# Designing a minibinder against pyrimidine dimer DNA glycosylase

A tryptophan side chain marks this site on pyrimidine dimer DNA glycosylase, offering a broad aromatic surface to a 77-residue helical minibinder. All structures and changes in binding here come from computational prediction, not measurement.

Target sequence: MQTFLPSADPSISASLLDNKRLNKQILECYQILNVLSGKSKGNGWRNHPAVLMWKGYERGLWHYVQAMIHEARKRGIRTENNESNLNALKDQCWDSWGNSAPSFWNDNNKLMRVTTTHKASLFDKDPVYYAKFAYAKHSVYNSPCCSTCKYYWITHELKKEKLNAS

Starting binder: MDEAERFAKKALKDFARRHPDISEEELKEYQDFVNDFLDFLKNFNIKNYLYTKDGKLDYDWFLEVIEDQYEDFEFAR

Co-folded model of the target and the binder:
């Protein structure tokens, strides 16, 4: 589960994704928003780093998924049920959704690590489609948060920083 | 949603078969993850995510979503 950001701009990110990733993003954004809105019955995803990344920024994630839906419609992908589900959730929960962007949006180093590790992982998933991201595999910004991580998870890094500061 | 339940059971059996040396704890974690995904499917009408153009449930797509989600969870904790 990852909300792919090969670009800081969600519309550009949507345009860069293959159809498989684009469809998966729409599903997973709805899943994340349900967890963050308290609409999920289980706890399996509550501590997933992709969920925690958007905690307090649900309005930002809602705009991200709208960019994914807009691109999917341009490609002729059917989104009507997804749009209906997302709009119903927004109507119930918008006032409870936060709009406080995570600090990495204003930190060029962290943002480059997010976007670069996402490009590198997309290249690994489909090297033919994502051939233009091959350079990301060798970038200094291809620096995941740990030896077992594929991505720079901002929530995992903040947890490490708190432990070191105490 | 009977179809999704059958796919969830198949995914659990296939995971255990592919990982014969997996600990009972790790198998339980995968089971909990699959059950949470199944509960998500039951609570929401998501027909356009998991169905082919012909309106049949796509097991390969179902499995890809679950395994990719679990892999990222496993690596990030």
């Amino acid at each position: 589960m990852q909300t792919f950001l090969p670009s800081a701009d969600p519309s550009i990110s949507a345009s860069l994704l293959d159809n498989k990733r684009l469809n998966k993003q729409i599903l997973e954004c709805y899943q994340i928003l349900n967890v963050l809105s308290g609409k999920s019955k289980g706890n399996g995803w509550r501590n997933h780093p992709a969920v925690l990344m958007w905690k307090g920024y649900e309005r930002g994630l809602w705009h991200y998924v709208q960019a994914m839906i807009h691109e999917a419609r341009k490609r002729g992908i059917r989104t009507e049920n997804n749009e209906s589900n997302l709009n119903a959730l927004k109507d119930q929960c918008w006032d409870s959704w936060g709009n406080s962007a995570p600090s990495f949006w204003n930190d060029n180093n962290k943002l480059m690590r997010v976007t670069t590790t996402h490009k590198a992982s997309l290249f690994d998933k489909d090297p033919v489609y994502y051939a233009k991201f091959a350079y990301a595999k060798h970038s200094v910004y291809n620096s995941p948060c740990c030896s077992t991580c594929k991505y720079y998870w901002i929530t995992h890094e903040l947890k490490k920083e708190k432990l070191n500061a105490s | 949603m009977d179809e999704a339940e059958r796919f969830a059971k198949k995914a659990l059996k296939d995971f255990a078969r592919r990982h014969p040396d997996i600990s009972e704890e790790e198998l339980k974690e995968y089971q909990d993850f699959v059950n949470d995904f199944l509960d998500f499917l039951k609570n929401f009408n998501i027909k356009n995510y998991l169905y082919t153009k012909d309106g049949k449930l796509d097991y390969d797509w179902f499995l890809e979503v679950i395994e990719d989600q679990y892999e990222d969870f496993e690596f990030a904790r």

At the start, binder helix 2 covers that tryptophan, W45, along with the target's L27, Y30 and Q31. Binder helix 4 runs past the target's K20, K24 and amino-terminal M1. Each trial makes swaps in the parent, the best design so far.

## Trial 1: D36->L, F40->L and Y49->E

Should these swaps be made, predicted recognition stays about the same. Binder L36 still touches target W45 but loses the hydrogen bond to G44, while L40 keeps the phenylalanine's partners. Binder E49 leaves target L27 to hydrogen-bond with N82, and the pose shifts. Gains and losses may cancel, and the parent stays.

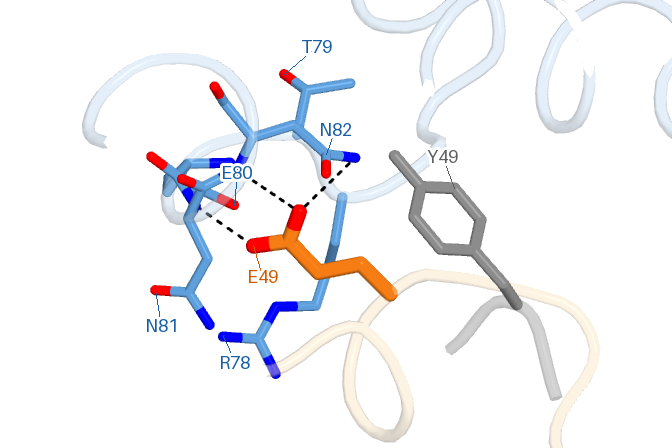
Y49->E near target R78 to N82, with the old binder laid onto the new pose; the old side chain is gray, the new orange and the target blue. Dashes in these pictures mark polar contacts in a single prediction; the text goes by what most predictions agree on, which may be fewer bonds.

## Trial 2: N43->E

Our model suggests that N43->E enhances recognition. Both side chains only graze target K41, so direct contacts do not explain the gain, although opposite charges may attract at a distance. The pose shifts, bringing binder W61 against target L27 and binder F73 against W45. This variant becomes the parent.

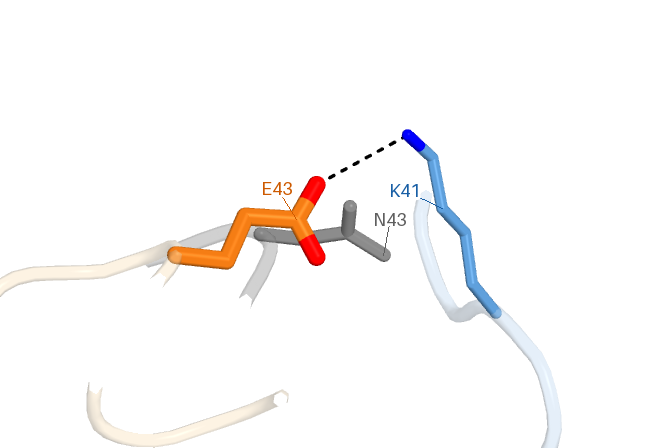
N43->E beside target K41.

## Trial 3: Q69->E

According to the prediction, the Q69->E variant binds worse than the parent. Binder Q69 touches target M1 and W45 and hydrogen-bonds to E28 and Q31, whereas the variant cannot be placed reliably. A negative charge beside the acidic E28 is a plausible cause. The swap is dropped.

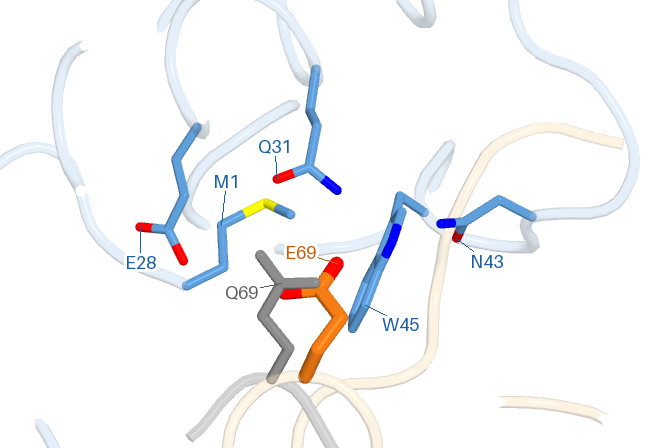
Q69->E laid onto the parent's pose, with target M1, E28, Q31, N43 and W45.

## Trial 4: F37->L

Should F37->L be made, recognition is expected to remain much as it is. Leucine rests against target L27 just as phenylalanine does, suggesting that this contact needs no aromatic ring. The parent is unchanged.

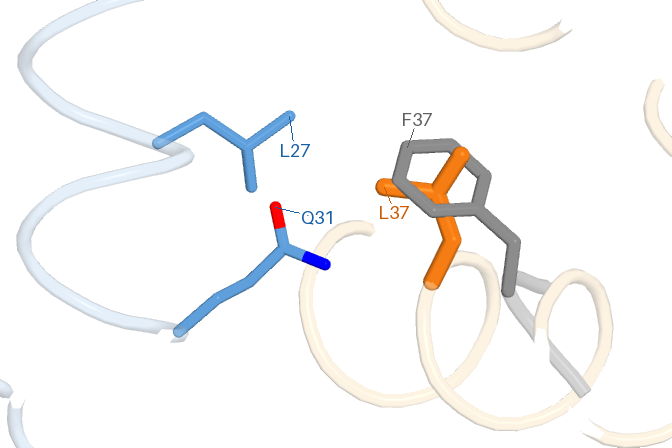
F37->L with target L27 and Q31.

## Trial 5: E43->W

Our model suggests that E43->W hinders recognition. Binder E43 only brushes target K41, yet with tryptophan the prediction settles on no dependable pose. Added bulk or lost charge could be responsible, but the contacts cannot say. E43 stays.

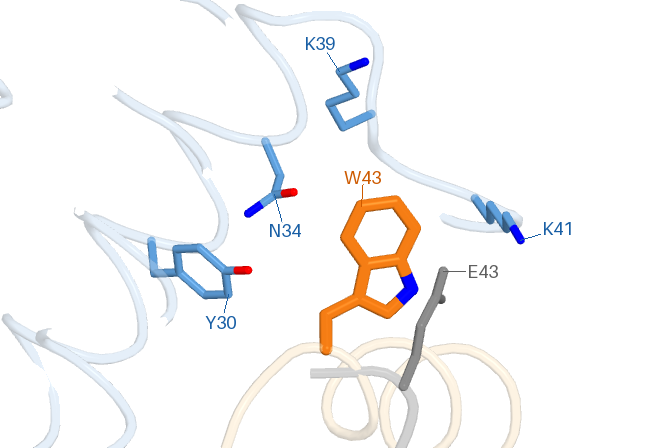
E43->W laid onto the parent's pose, with target Y30, N34, K39 and K41.

## Trial 6: Y49->H, E71->F and D72->E

According to the prediction, this variant binds worse than the parent. Binder H49 hydrogen-bonds to target N23 and N82, and E72 keeps the bond to M1's backbone. Binder F71, however, forfeits the salt bridge to target K150 and finds no lasting partner. That loss may matter, though it is not tested alone. None is kept.

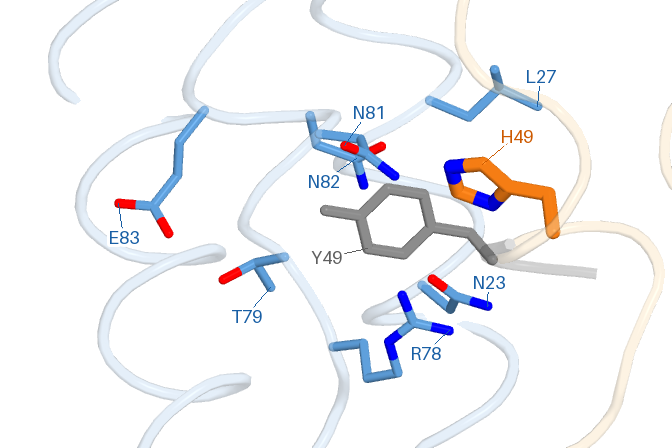
Y49->H with target N23, L27, R78, T79, N81, N82 and E83.

## Trial 7: F44->H

Should F44->H be made, predicted recognition improves. Histidine preserves the packing against target Y30 and the backbone hydrogen bond to N85, and adds a hydrogen bond to Y30. A ring with polar nitrogens seems well matched to tyrosine, itself both aromatic and polar. This is the new parent.

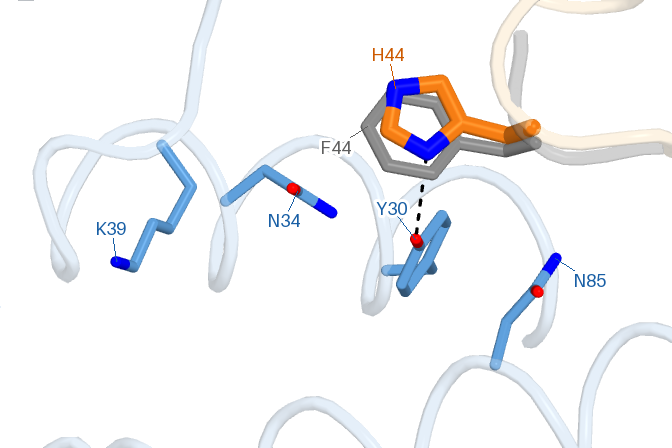
F44->H with target Y30, N34, K39 and N85.

## Trial 8: Y49->V, I66->V and F75->A

Our model suggests that these swaps enhance recognition. Binder V49 still reaches target L27, and position 66 has no regular partner either way. Binder A75 gives up target P49 and H156 but forms a backbone hydrogen bond to T148. Binder D36 and F37 also gain contact with target W45. Smaller side chains may let the helices seat better, though credit cannot be divided. All are carried forward.

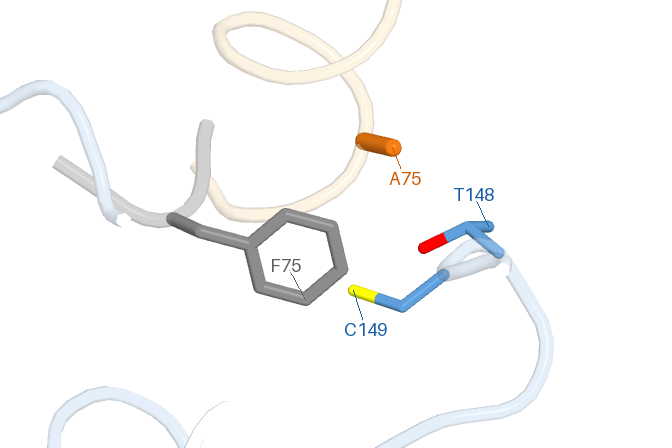
F75->A near target T148 and C149, with the old binder laid onto the new pose.

## Trial 9: F40->H, H44->T and Q69->I

According to the prediction, this variant binds worse than the parent. Binder H40 puts a more polar ring against target L27, Y30 and Q31, and T44 loses the hydrogen bond to Y30. Binder I69 trades the glutamine's hydrogen bonds for packing against target W45. This trial alone cannot assign the cost, and the parent stays.

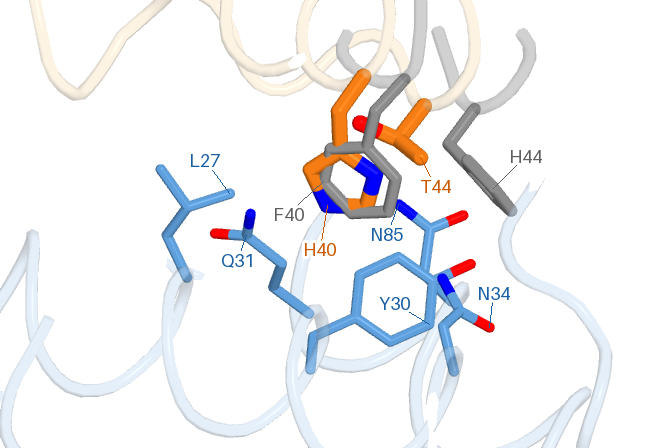
F40->H and H44->T with target L27, Y30, Q31, N34 and N85.

## Trial 10: F40->Y, V49->A and L50->E

Should these swaps be made, recognition is predicted to deteriorate. Binder Y40 stays against target Y30 and Q31, but A49 no longer reaches L27. Binder E50 hydrogen-bonds to the target backbone from T79 to N82, at the price of sitting near the like-charged E80. Repulsion and lost packing may outweigh the new bonds. The set is discarded.

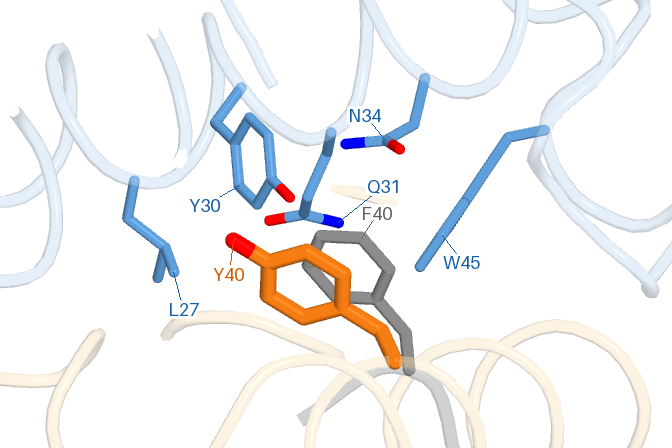
F40->Y with target L27, Y30, Q31, N34 and W45.

## Trial 11: D68->F

Our model suggests that D68->F greatly hinders recognition. Binder D68 forms salt bridges with target K24, K125 and K150, while phenylalanine retains only a backbone hydrogen bond to M1. These lysines appear to call for a negative charge, despite the target's nearby E28. D68 stays.

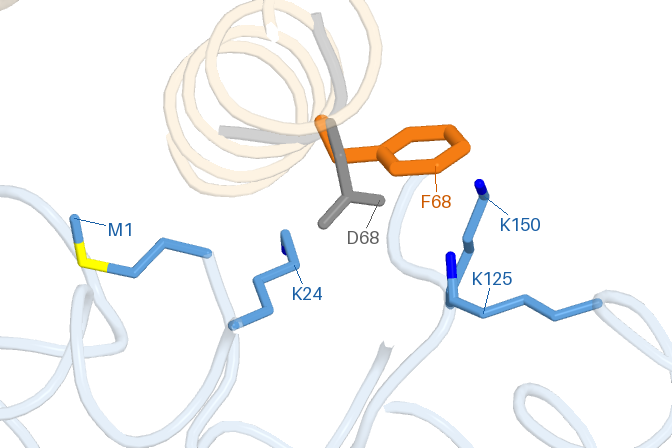
D68->F with target M1, K24, K125 and K150.

## Trial 12: F37->W, A75->V and A76->L

According to the prediction, this variant binds far worse than the parent. Binder W37 loses target W45 and only skims L27 and Q31. Binder V75 and L76 lose backbone hydrogen bonds to target T148 and H156, respectively. Each swap adds bulk, so crowding is a reasonable inference, without a clear culprit. None is kept.

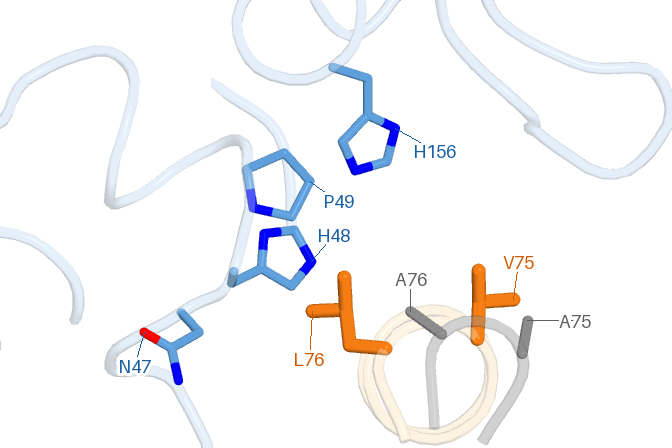
A76->L and A75->V near target N47, H48, P49 and H156, with the old binder laid onto the new pose.

## Trial 13: Q69->I

Should Q69->I be made alone, predicted recognition improves. The binder surrenders hydrogen bonds to target E28, Q31, W45 and H48, and instead lays isoleucine against W45. Binder F33 also gains a backbone hydrogen bond to W45. Covering the indole ring may be worth more than polar bonds that compete with water. This becomes the parent, and it suggests that trial 9's setback comes from position 40, 44 or both.

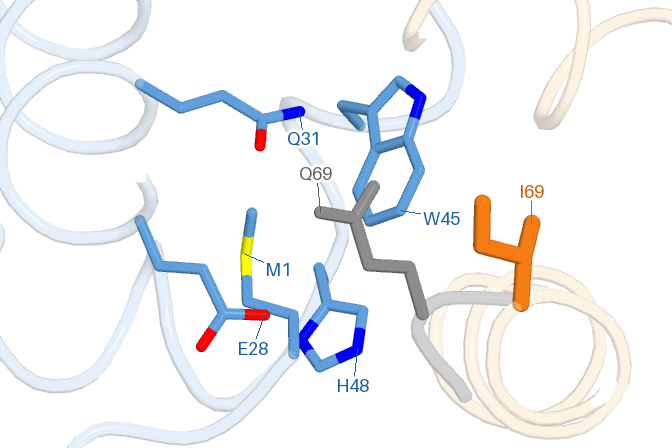
Q69->I with target M1, E28, Q31, W45 and H48.

## Trial 14: F33->A, I46->V and I69->Q

Our model suggests that these swaps sharply hinder recognition. Binder A33 loses target G44 and W45, and Q69 leaves W45 to hydrogen-bond with Q31. Binder V46 keeps target L27 while exchanging Y30 for N81. Uncovering the tryptophan is the likeliest explanation, in line with trial 13. The parent stays.

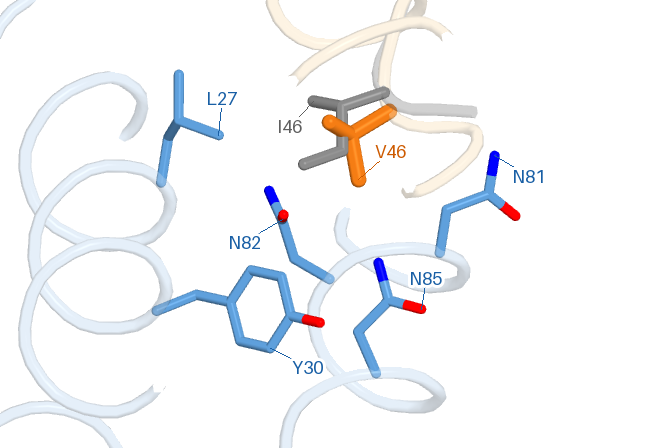
I46->V with target L27, Y30, N81, N82 and N85.

## Trial 15: E5->R, E29->A and I46->V

According to the prediction, this variant binds better than the parent. Binder V46 holds target L27 and moves from Y30 to N81 and N82. Binder positions 5 and 29 have no persistent target contact before or after, so the source of the gain is unclear. Valine at 46 does appear tolerated, pointing to the other swaps in trial 14. This variant becomes the parent.

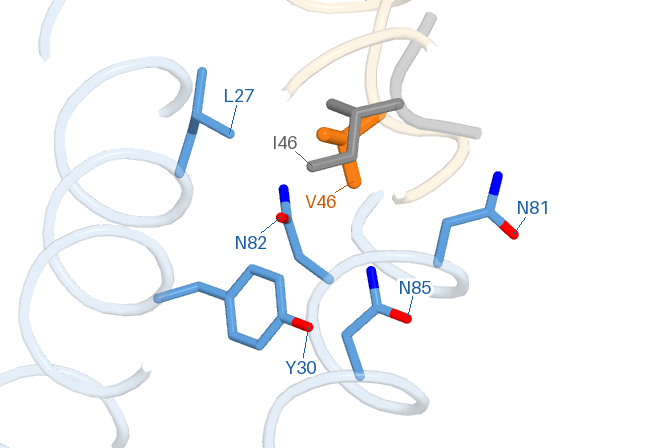
I46->V alongside target L27, Y30, N81, N82 and N85.

## Trial 16: D72->S

Should D72->S be made, recognition is expected to deteriorate steeply. Serine keeps hydrogen bonds to target M1 and H48 but loses the packing against M1 and W45. Binder F37 loses W45 too. The smaller, neutral side chain may fill this spot poorly and miss an attraction to the target's amino terminus. D72 stays.

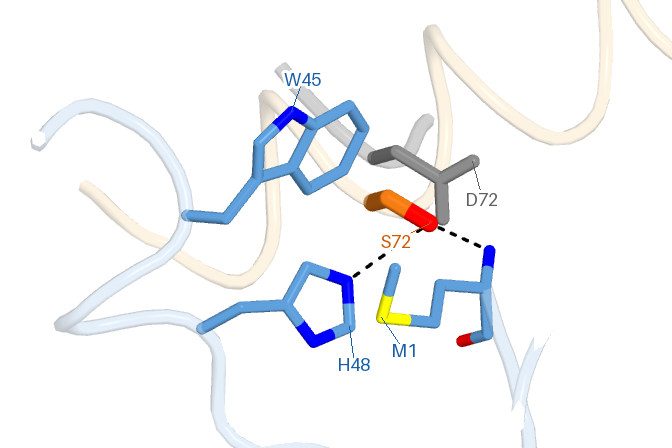
D72->S with target M1, W45 and H48.

## Trial 17: Y51->E

Our model suggests that Y51->E leaves recognition essentially unaffected. In this binder loop, tyrosine has no consistent partner and glutamate only just reaches target K20, probably too marginally to help. The parent is retained.

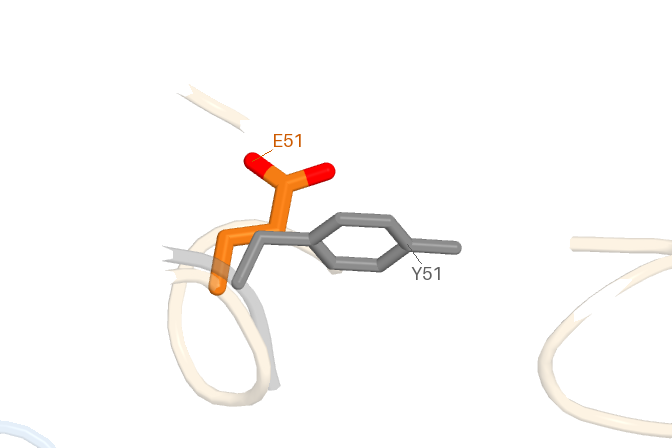
Y51->E, with no target residue close enough to be drawn.

## Trial 18: E64->T

According to the prediction, the E64->T variant binds worse than the parent. Binder E64 forms a salt bridge with target R21, which the short, neutral threonine scarcely reaches. Losing that charge pair probably explains the decline. The swap is dropped.

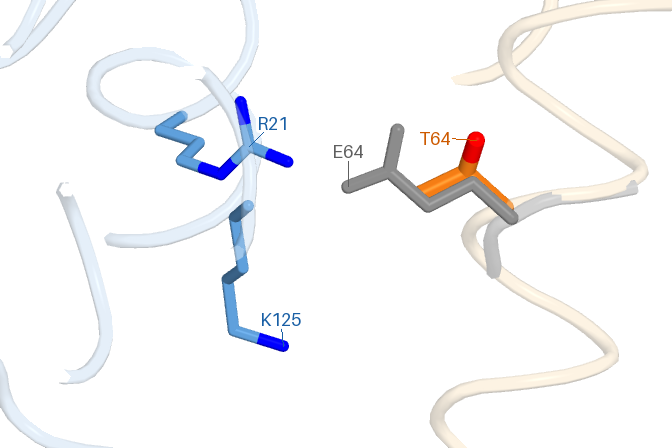
E64->T with target R21 and K125.

## The final design

The best design comes from trial 15 and is predicted to bind far better than the start, with a confidently modelled interface. It carries E5->R, E29->A, N43->E, F44->H, I46->V, Y49->V, I66->V, Q69->I and F75->A.

Final binder: MDEARRFAKKALKDFARRHPDISEEELKAYQDFVNDFLDFLKEHNVKNVLYTKDGKLDYDWFLEVVEDIYEDFEAAR

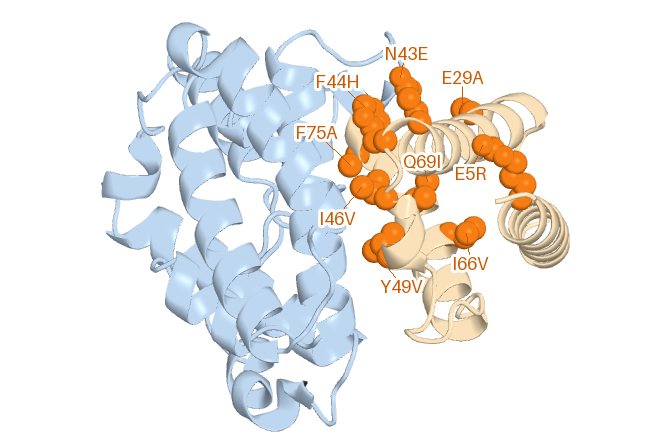
The final complex, with the target pale blue, the binder pale orange and side chains that differ from the start as orange spheres.

## What this target wants

The predictions favor hydrophobic cover for target W45, supplied by binder F33, F37 and I69. Target L27 gathers nonpolar side chains at binder positions 37, 40, 41, 46 and 49, with leucine serving about as well as phenylalanine at 37. Beside target Y30, histidine at binder 44 offers both packing and a hydrogen bond.

They also favor acidic side chains along binder helix 4: E64 for target R21, D68 for K125 and its neighboring lysines, and D72 for M1 and H48. Glutamate is preferred at binder 43, for less certain reasons.

The changes to avoid, by these predictions, are removing those acids, placing glutamate at binder 69 near target E28, and putting tryptophan at 43. On the weaker evidence of combined swaps, F33 is best kept large, and positions 37, 75 and 76 are best not enlarged.